# Reviewing a minibinder for ribosomal protein L17

The target is protein L17 of the large (50S) ribosomal subunit, from Saganbacteria.

Target sequence: MRHKRKLKKLGRPTDQRLALLRDGVLALIKYGKIKTTVTRAKEIRKMAEKLLTLGKKGTVASRREAYKKLGDRDSVGKLFEIASRFAERNGGFTRQTKIGVRRGDAVAIASIEFVD

The starting design is a 76-residue minibinder: MPPVENWTDEDFREQARKVGRRYAKRKGISLDEFGRRLADRMREISKRVKNPRIVARFAIGDFEFDVLMDEEEDDQ

In silico complex, binder last:
Amino acid sequence: MRHKRKLKKLGRPTDQRLALLRDGVLALIKYGKIKTTVTRAKEIRKMAEKLLTLGKKGTVASRREAYKKLGDRDSVGKLFEIASRFAERNGGFTRQTKIGVRRGDAVAIASIEFVD
Amino acid sequence: MPPVENWTDEDFREQARKVGRRYAKRKGISLDEFGRRLADRMREISKRVKNPRIVARFAIGDFEFDVLMDEEEDDQ
Repeated sequence: MRHKRKLKKLGRPTDQRLALLRDGVLALIKYGKIKTTVTRAKEIRKMAEKLLTLGKKGTVASRREAYKKLGDRDSVGKLFEIASRFAERNGGFTRQTKIGVRRGDAVAIASIEFVD
Repeated sequence: MPPVENWTDEDFREQARKVGRRYAKRKGISLDEFGRRLADRMREISKRVKNPRIVARFAIGDFEFDVLMDEEEDDQ
């Protein structure tokens, strides 16, 4: 009478959501532009805008803080390179554009990119 | 040291010297070579950033973070 452990292989919804969000932000930093669902793009933008506000400081302390959030040394470097362009700007670092709907489930798709 | 937004030109030069000594020692390069790398990084940033104090802040910070991360990795 052995119970299957399928539920134990699933991560907690919050942990999976945070990992997907962080991966989306890392991709945005790495490539400068990404495509995703409109709902996910909103969350990614929110985190990216917070990270760029932090990055405007340009200090080693703010880089250490960003490293805690991103977990990747190269991504922090790219974040601060991008942030240097916005050092005298208050918000509005990203642009979201609807680009269509996904076939099958008709979910709205958007691109998100850094303004410049 | 004061907040970076209140740094004078001498504060920037002092920080650049401190970071340069750490970075040059860590990378096995001369201080002259560090100076060239710093100037190159500042030119790169200045293509999109007009304020020279912001340029210096980000350039020095890049090298400082690089050496800090190398030191922390070697402690593992």

The site is mostly helical and rich in basic residues, including the target's Lys56, Lys57, Arg63, Arg64, Arg73 and Arg85. It also offers nonpolar side chains such as Val60, Tyr67 and Phe80, a short loop at Gly58 and Thr59, and the acidic Glu81 and Glu88. The binder meets it mainly through helix 3, with help from helix 2 and the loop between them.

All structures and binding changes here are computed, not measured. Each variant is compared with its parent, the best design up to that point.

## L68N

L68N lowers predicted affinity sharply. The binder's Leu68, in helix 3, rests against the target's Arg64, and with asparagine the complex cannot be modelled reliably. A shorter, polar side chain probably covers the arginine's aliphatic stem poorly.

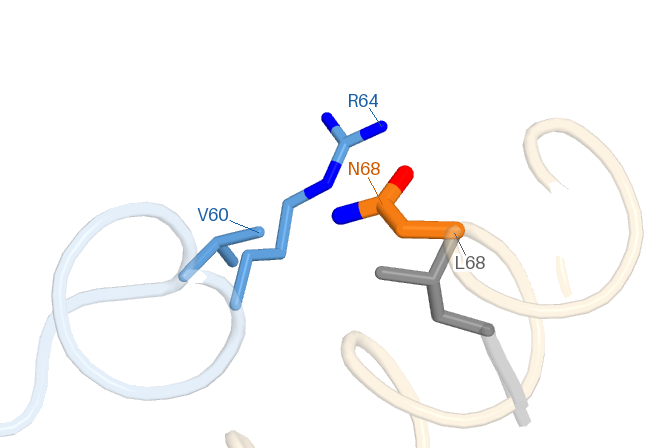
L68N near the target's Val60 and Arg64, with the old side chain in gray, the new one in orange and target residues in blue. Here and below, any dashes link polar atoms that lie close in one sampled model; only those that persist from model to model count as bonds in the text.

## R57D

Once R57D is introduced, the modelled interaction weakens. The binder's Arg57, in helix 3, hydrogen-bonds to the backbone of the target's Lys56 and Lys57 and lies against Lys57 and Gly58. Aspartate only grazes the latter pair. New polar contacts with the target's Glu81, Ser84 and Glu88 accompany losses elsewhere, and aspartate may simply offer too little surface here.

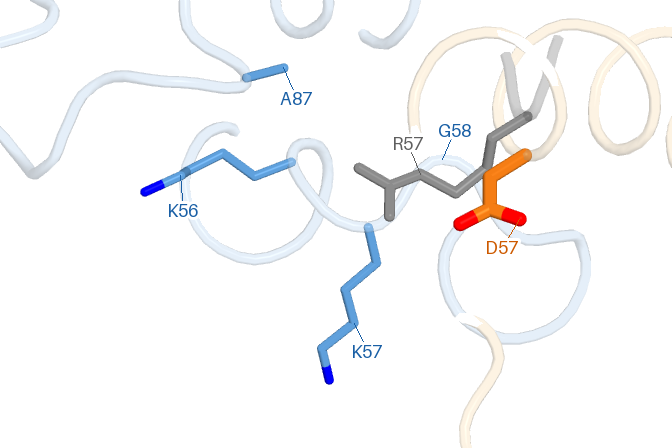
R57D with the target's Lys56, Lys57, Gly58 and Ala87.

## G61E

G61E is likely to be strongly detrimental to binding. The binder's Gly61, in helix 3, sits just within reach of the target's Gly58 and Arg63. Glutamate contacts the target from Gly58 to Val60 and hydrogen-bonds to the Val60 backbone, but the binder's Phe58, Phe65 and Leu68 each lose packing. The long side chain seems to disturb the surrounding fit.

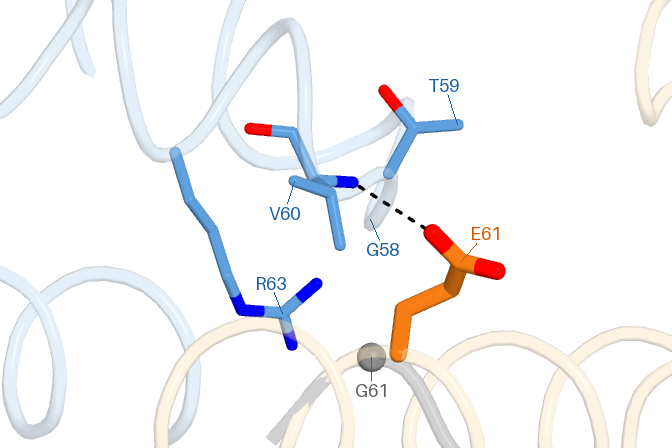
G61E with the target's Gly58, Thr59, Val60 and Arg63.

## D66L

D66L brings a large drop in predicted affinity. The binder's Asp66, in helix 3, holds the target's Arg73 through a salt bridge and a backbone hydrogen bond. Leucine cannot pair with that charge, which may explain why no dependable binding arrangement emerges.

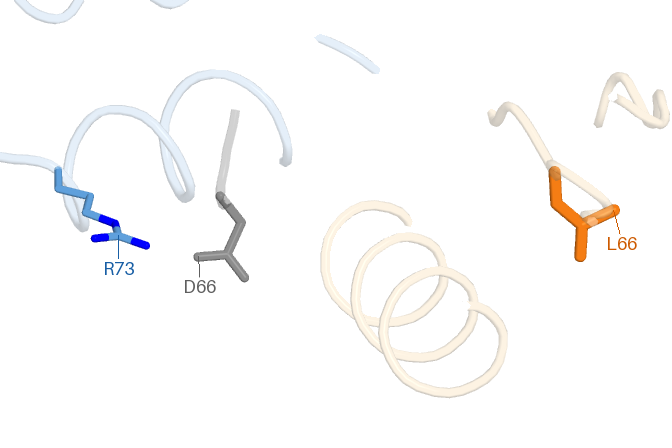
D66L laid onto the parent's pose, beside the target's Arg73.

## E73D

With E73D in place, the computed interaction weakens. Both glutamate and aspartate at this helix 3 position form a salt bridge with the target's Arg73, so the contacts do not explain the loss. Aspartate's lower helix propensity is one possible cause.

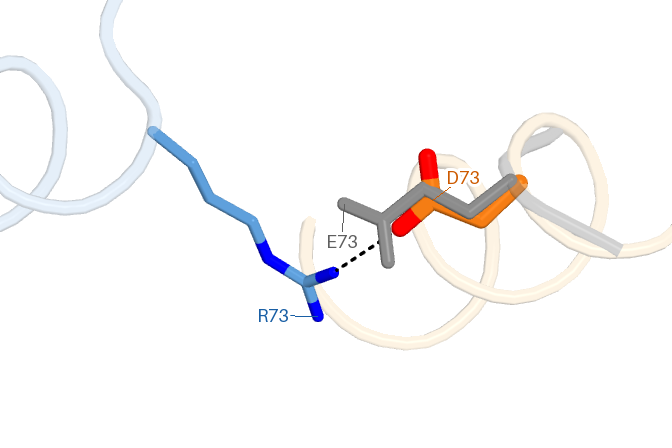
E73D beside the target's Arg73.

## F58L

F58L is expected to be detrimental to binding. The binder's Phe58, in helix 3, spreads across the target's Gly55, Lys56, Gly58, Phe80, Ala83, Ser84 and Ala87. Leucine keeps the backbone hydrogen bond to the target's Arg63 but packs only against Phe80 and Glu81, and neighboring contacts shift. This patch appears to suit a broad aromatic ring.

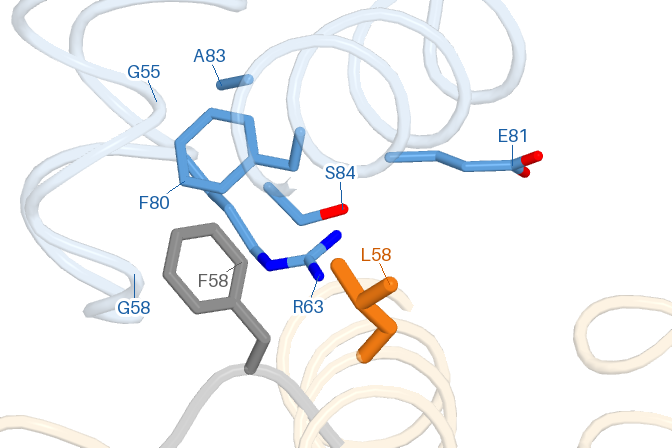
F58L with the target's Gly55, Gly58, Arg63, Phe80, Glu81, Ala83 and Ser84.

## I45L

I45L cuts predicted affinity steeply. The binder's Ile45, in helix 2, only brushes the target's Ser84, yet the leucine variant has no reliable placement. So slight a contact cannot account for this, and the cause may lie in the binder's own packing.

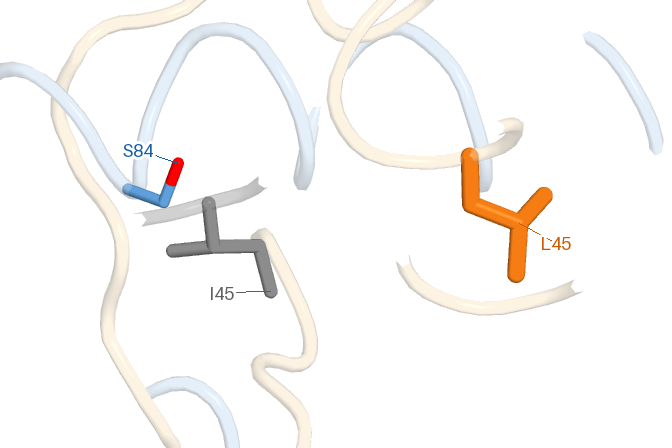
I45L laid onto the parent's pose, near the target's Ser84.

## R48E

Once R48E is introduced, the modelled interaction weakens greatly. The binder's Arg48, in helix 2, lies against the target's Arg85 despite their shared charge. Glutamate looks like a natural partner for Arg85, but the binder docks differently and Glu48 pairs with the target's Lys35. On so basic a target, an added acid may favor a competing pose.

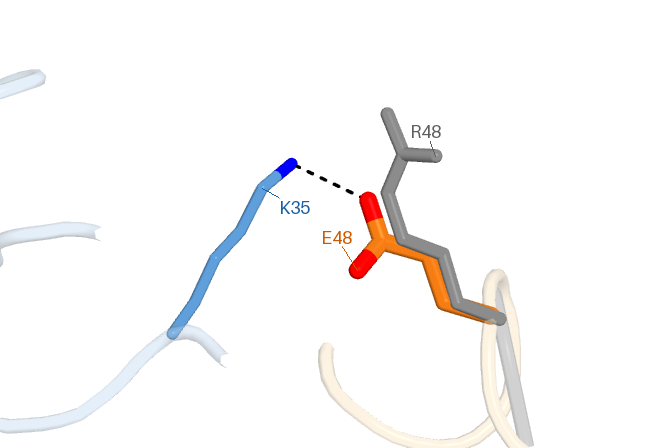
R48E beside the target's Lys35, with the parent laid onto the new pose.

## F58K

F58K is likely to be highly detrimental to binding. Lysine replaces the binder's ring over the target's Phe80, Ala83 and Ala87, and the resulting pose is uncertain. It gives up broad nonpolar coverage and adds positive charge near the target's Arg63, which could explain why it fares worse than leucine.

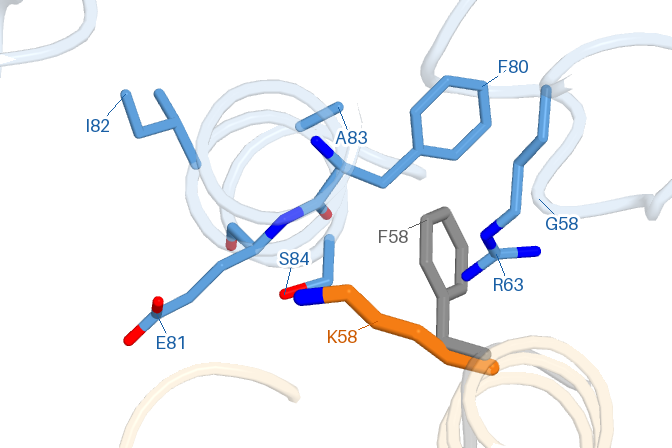
F58K laid onto the parent's pose, with the target's Gly58, Arg63 and Phe80 through Ser84.

## R48M

R48M lowers predicted affinity severely. Methionine removes the binder's positive charge beside the target's Arg85 while keeping a long side chain, but no trustworthy complex results. Relieving that apparent repulsion is not sufficient, and the contacts leave the loss unexplained.

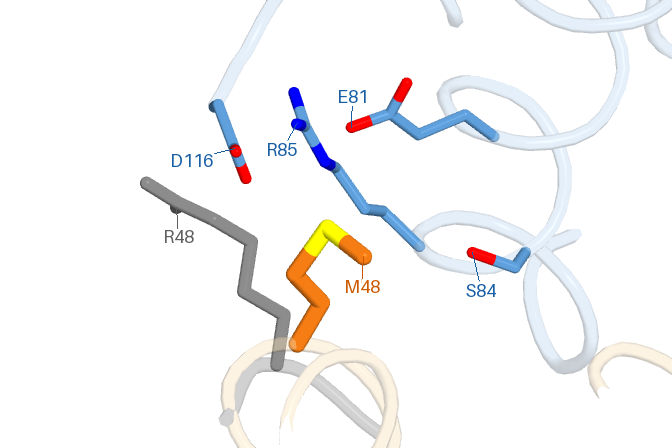
R48M laid onto the parent's pose, with the target's Glu81, Ser84, Arg85 and Asp116.

## M69E

With M69E in place, the computed interaction weakens drastically. The binder's Met69, in helix 3, nestles against the target's Tyr67 and Arg73, while the glutamate variant has no well-defined pose. The position probably needs nonpolar packing more than another acid beside the binder's Asp66, Asp70 and Glu73.

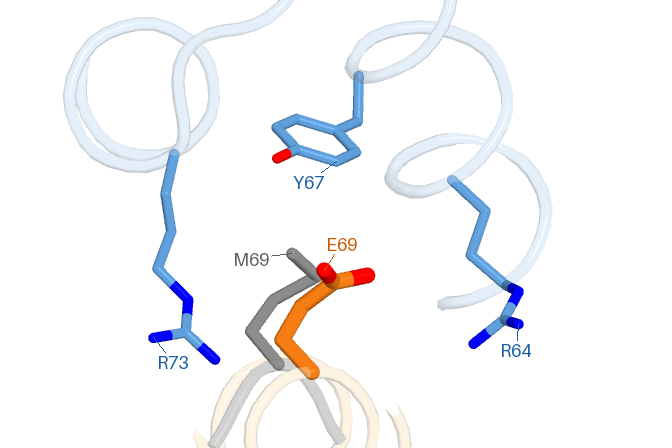
M69E with the target's Arg64, Tyr67 and Arg73.

## G61S

G61S is predicted to be beneficial for binding. Where the binder's glycine makes only glancing contact, serine hydrogen-bonds to the target's Gly58 backbone and to Arg63, and rests against Thr59. Set beside G61E, this suggests room for a small polar group but not a long charged one. G61S is carried forward.

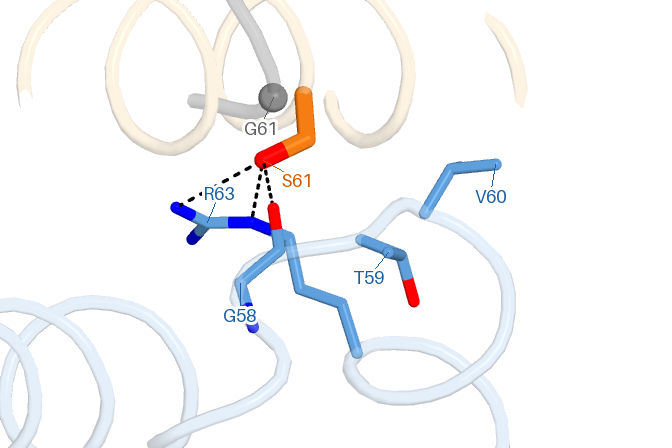
G61S with the target's Gly58, Thr59, Val60 and Arg63.

## R48N

R48N leaves predicted affinity about where it is in the G61S parent. Asparagine keeps the binder's contact with the target's Arg85 without the repulsion. Neutral polar character may be what sets it apart from glutamate and methionine, though those were tried on a different parent. The parent retains Arg48.

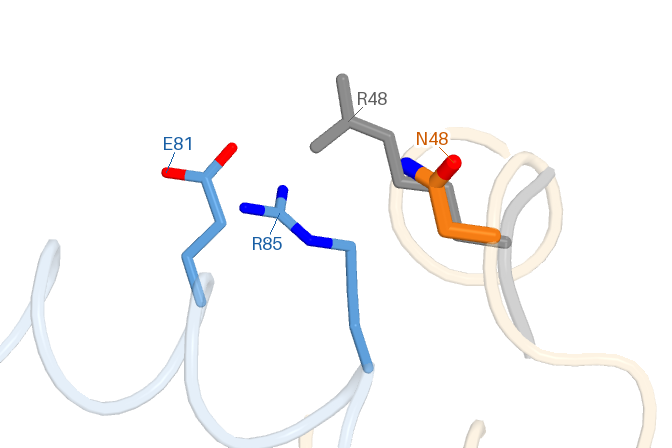
R48N with the target's Glu81 and Arg85.

## R57T

Once R57T is introduced, the modelled interaction strengthens. The binder's Arg57 hydrogen-bonds to the target's Lys57 backbone and touches Gly58. Threonine gives up that bond but sits against both Gly58 and Thr59. The binder's Lys50 and Asn51 gain backbone hydrogen bonds to the target's Glu88, and Ser61 reaches Val60, while Ile54 and Phe58 lose some packing.

A compact, uncharged side chain may seat against the target's loop better than arginine or aspartate does. R57T joins G61S in the parent.

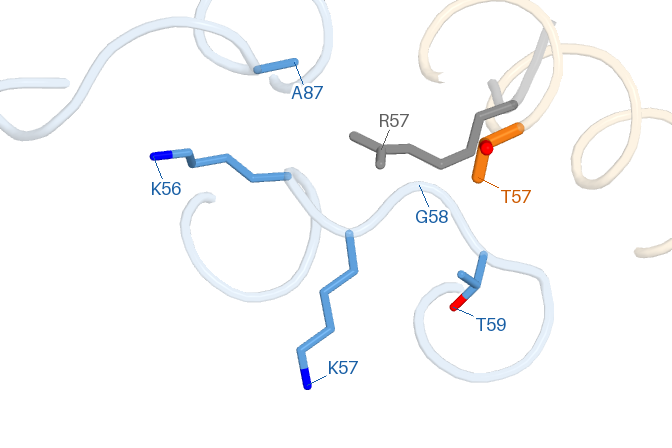
R57T with the target's Lys56, Lys57, Gly58, Thr59 and Ala87.

## E73L

E73L is likely neutral for binding and is not kept. The binder's Glu73 lies along the target's Arg73 and forms a salt bridge with it, whereas leucine makes only marginal contact. That bridge looks dispensable in this parent. Leucine and glutamate both favor helices more than aspartate, which could explain the earlier E73D result.

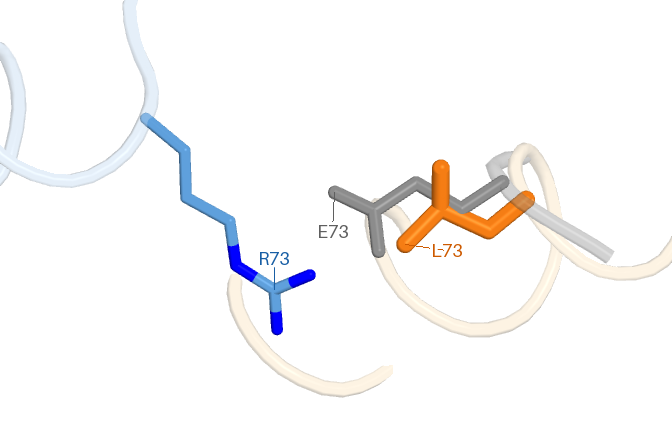
E73L beside the target's Arg73.

## R41K

R41K keeps predicted affinity essentially unchanged. The binder's Arg41, in helix 2, forms a salt bridge with the target's Glu81, while lysine finds no persistent partner. With minor contacts gained and lost elsewhere, the bridge appears to contribute little. Arg41 stays.

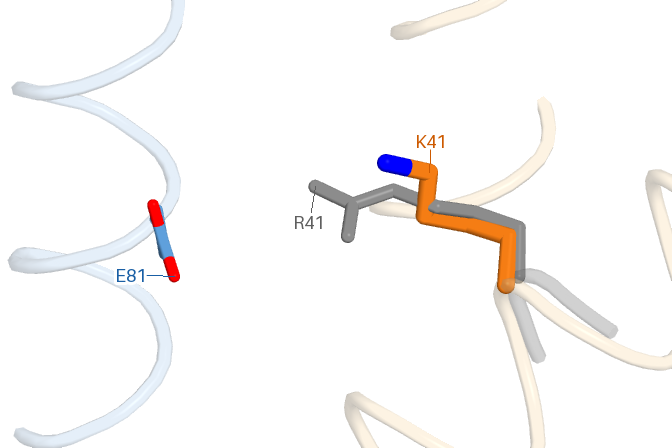
R41K beside the target's Glu81.

## R48N on the R57T/G61S parent

With R48N introduced here, the computed interaction persists at about the same strength. In this parent, the binder's Arg48 hydrogen-bonds to the target's Ser84 and leans on Arg85. Asparagine keeps only the Arg85 contact, and the binder's Thr57 loses touch with the target's Thr59. Neither loss seems costly, but the edit is not adopted.

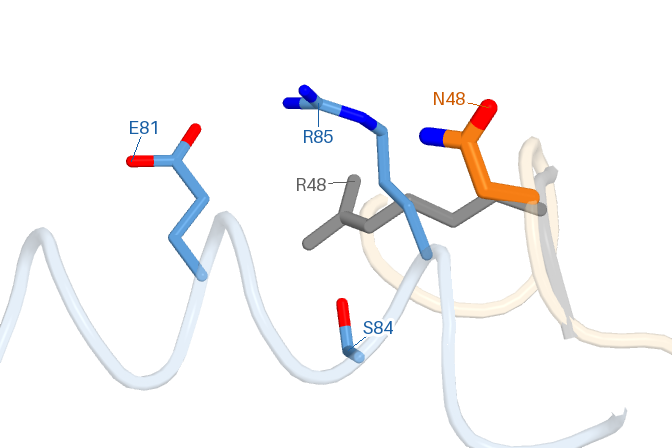
R48N with the target's Glu81, Ser84 and Arg85.

## The resulting design

The best design is R57T/G61S, which is predicted to bind better than the start and has a confidently modelled interface.

Final sequence: MPPVENWTDEDFREQARKVGRRYAKRKGISLDEFGRRLADRMREISKRVKNPRIVATFAISDFEFDVLMDEEEDDQ

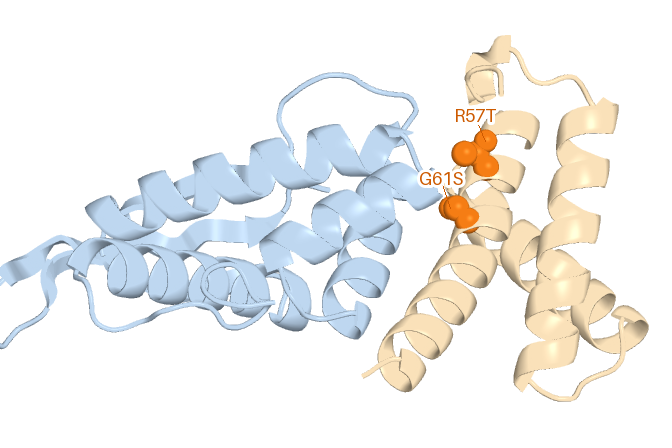
The final complex, with the target in pale blue, the binder in pale orange and side chains that differ from the start as orange spheres.

## What this target wants from a binder

The predictions favor an interface carried by binder helix 3. Phe58 supplies an aromatic ring for the patch around the target's Phe80, Ala83 and Ala87, Met69 supplies nonpolar surface for Tyr67 and Arg73, and Asp66 supplies an acid for Arg73. Opposite the target's Gly58 and Thr59, small uncharged residues do best: threonine at binder position 57 and serine at 61.

The models also favor keeping the binder's Ile45 and Leu68, although Ile45 has little target contact and Leu68 loses its Arg64 contact in the final model. Binder position 48 accepts arginine or asparagine, and the salt bridges from Arg41 and Glu73 each appear optional.

The predictions argue against methionine at binder position 48, leucine or lysine at 58, and aspartate at 73. They also argue against adding acids merely because the site is basic, since doing so at binder position 48, 57, 61 or 69 lowers predicted affinity in each case.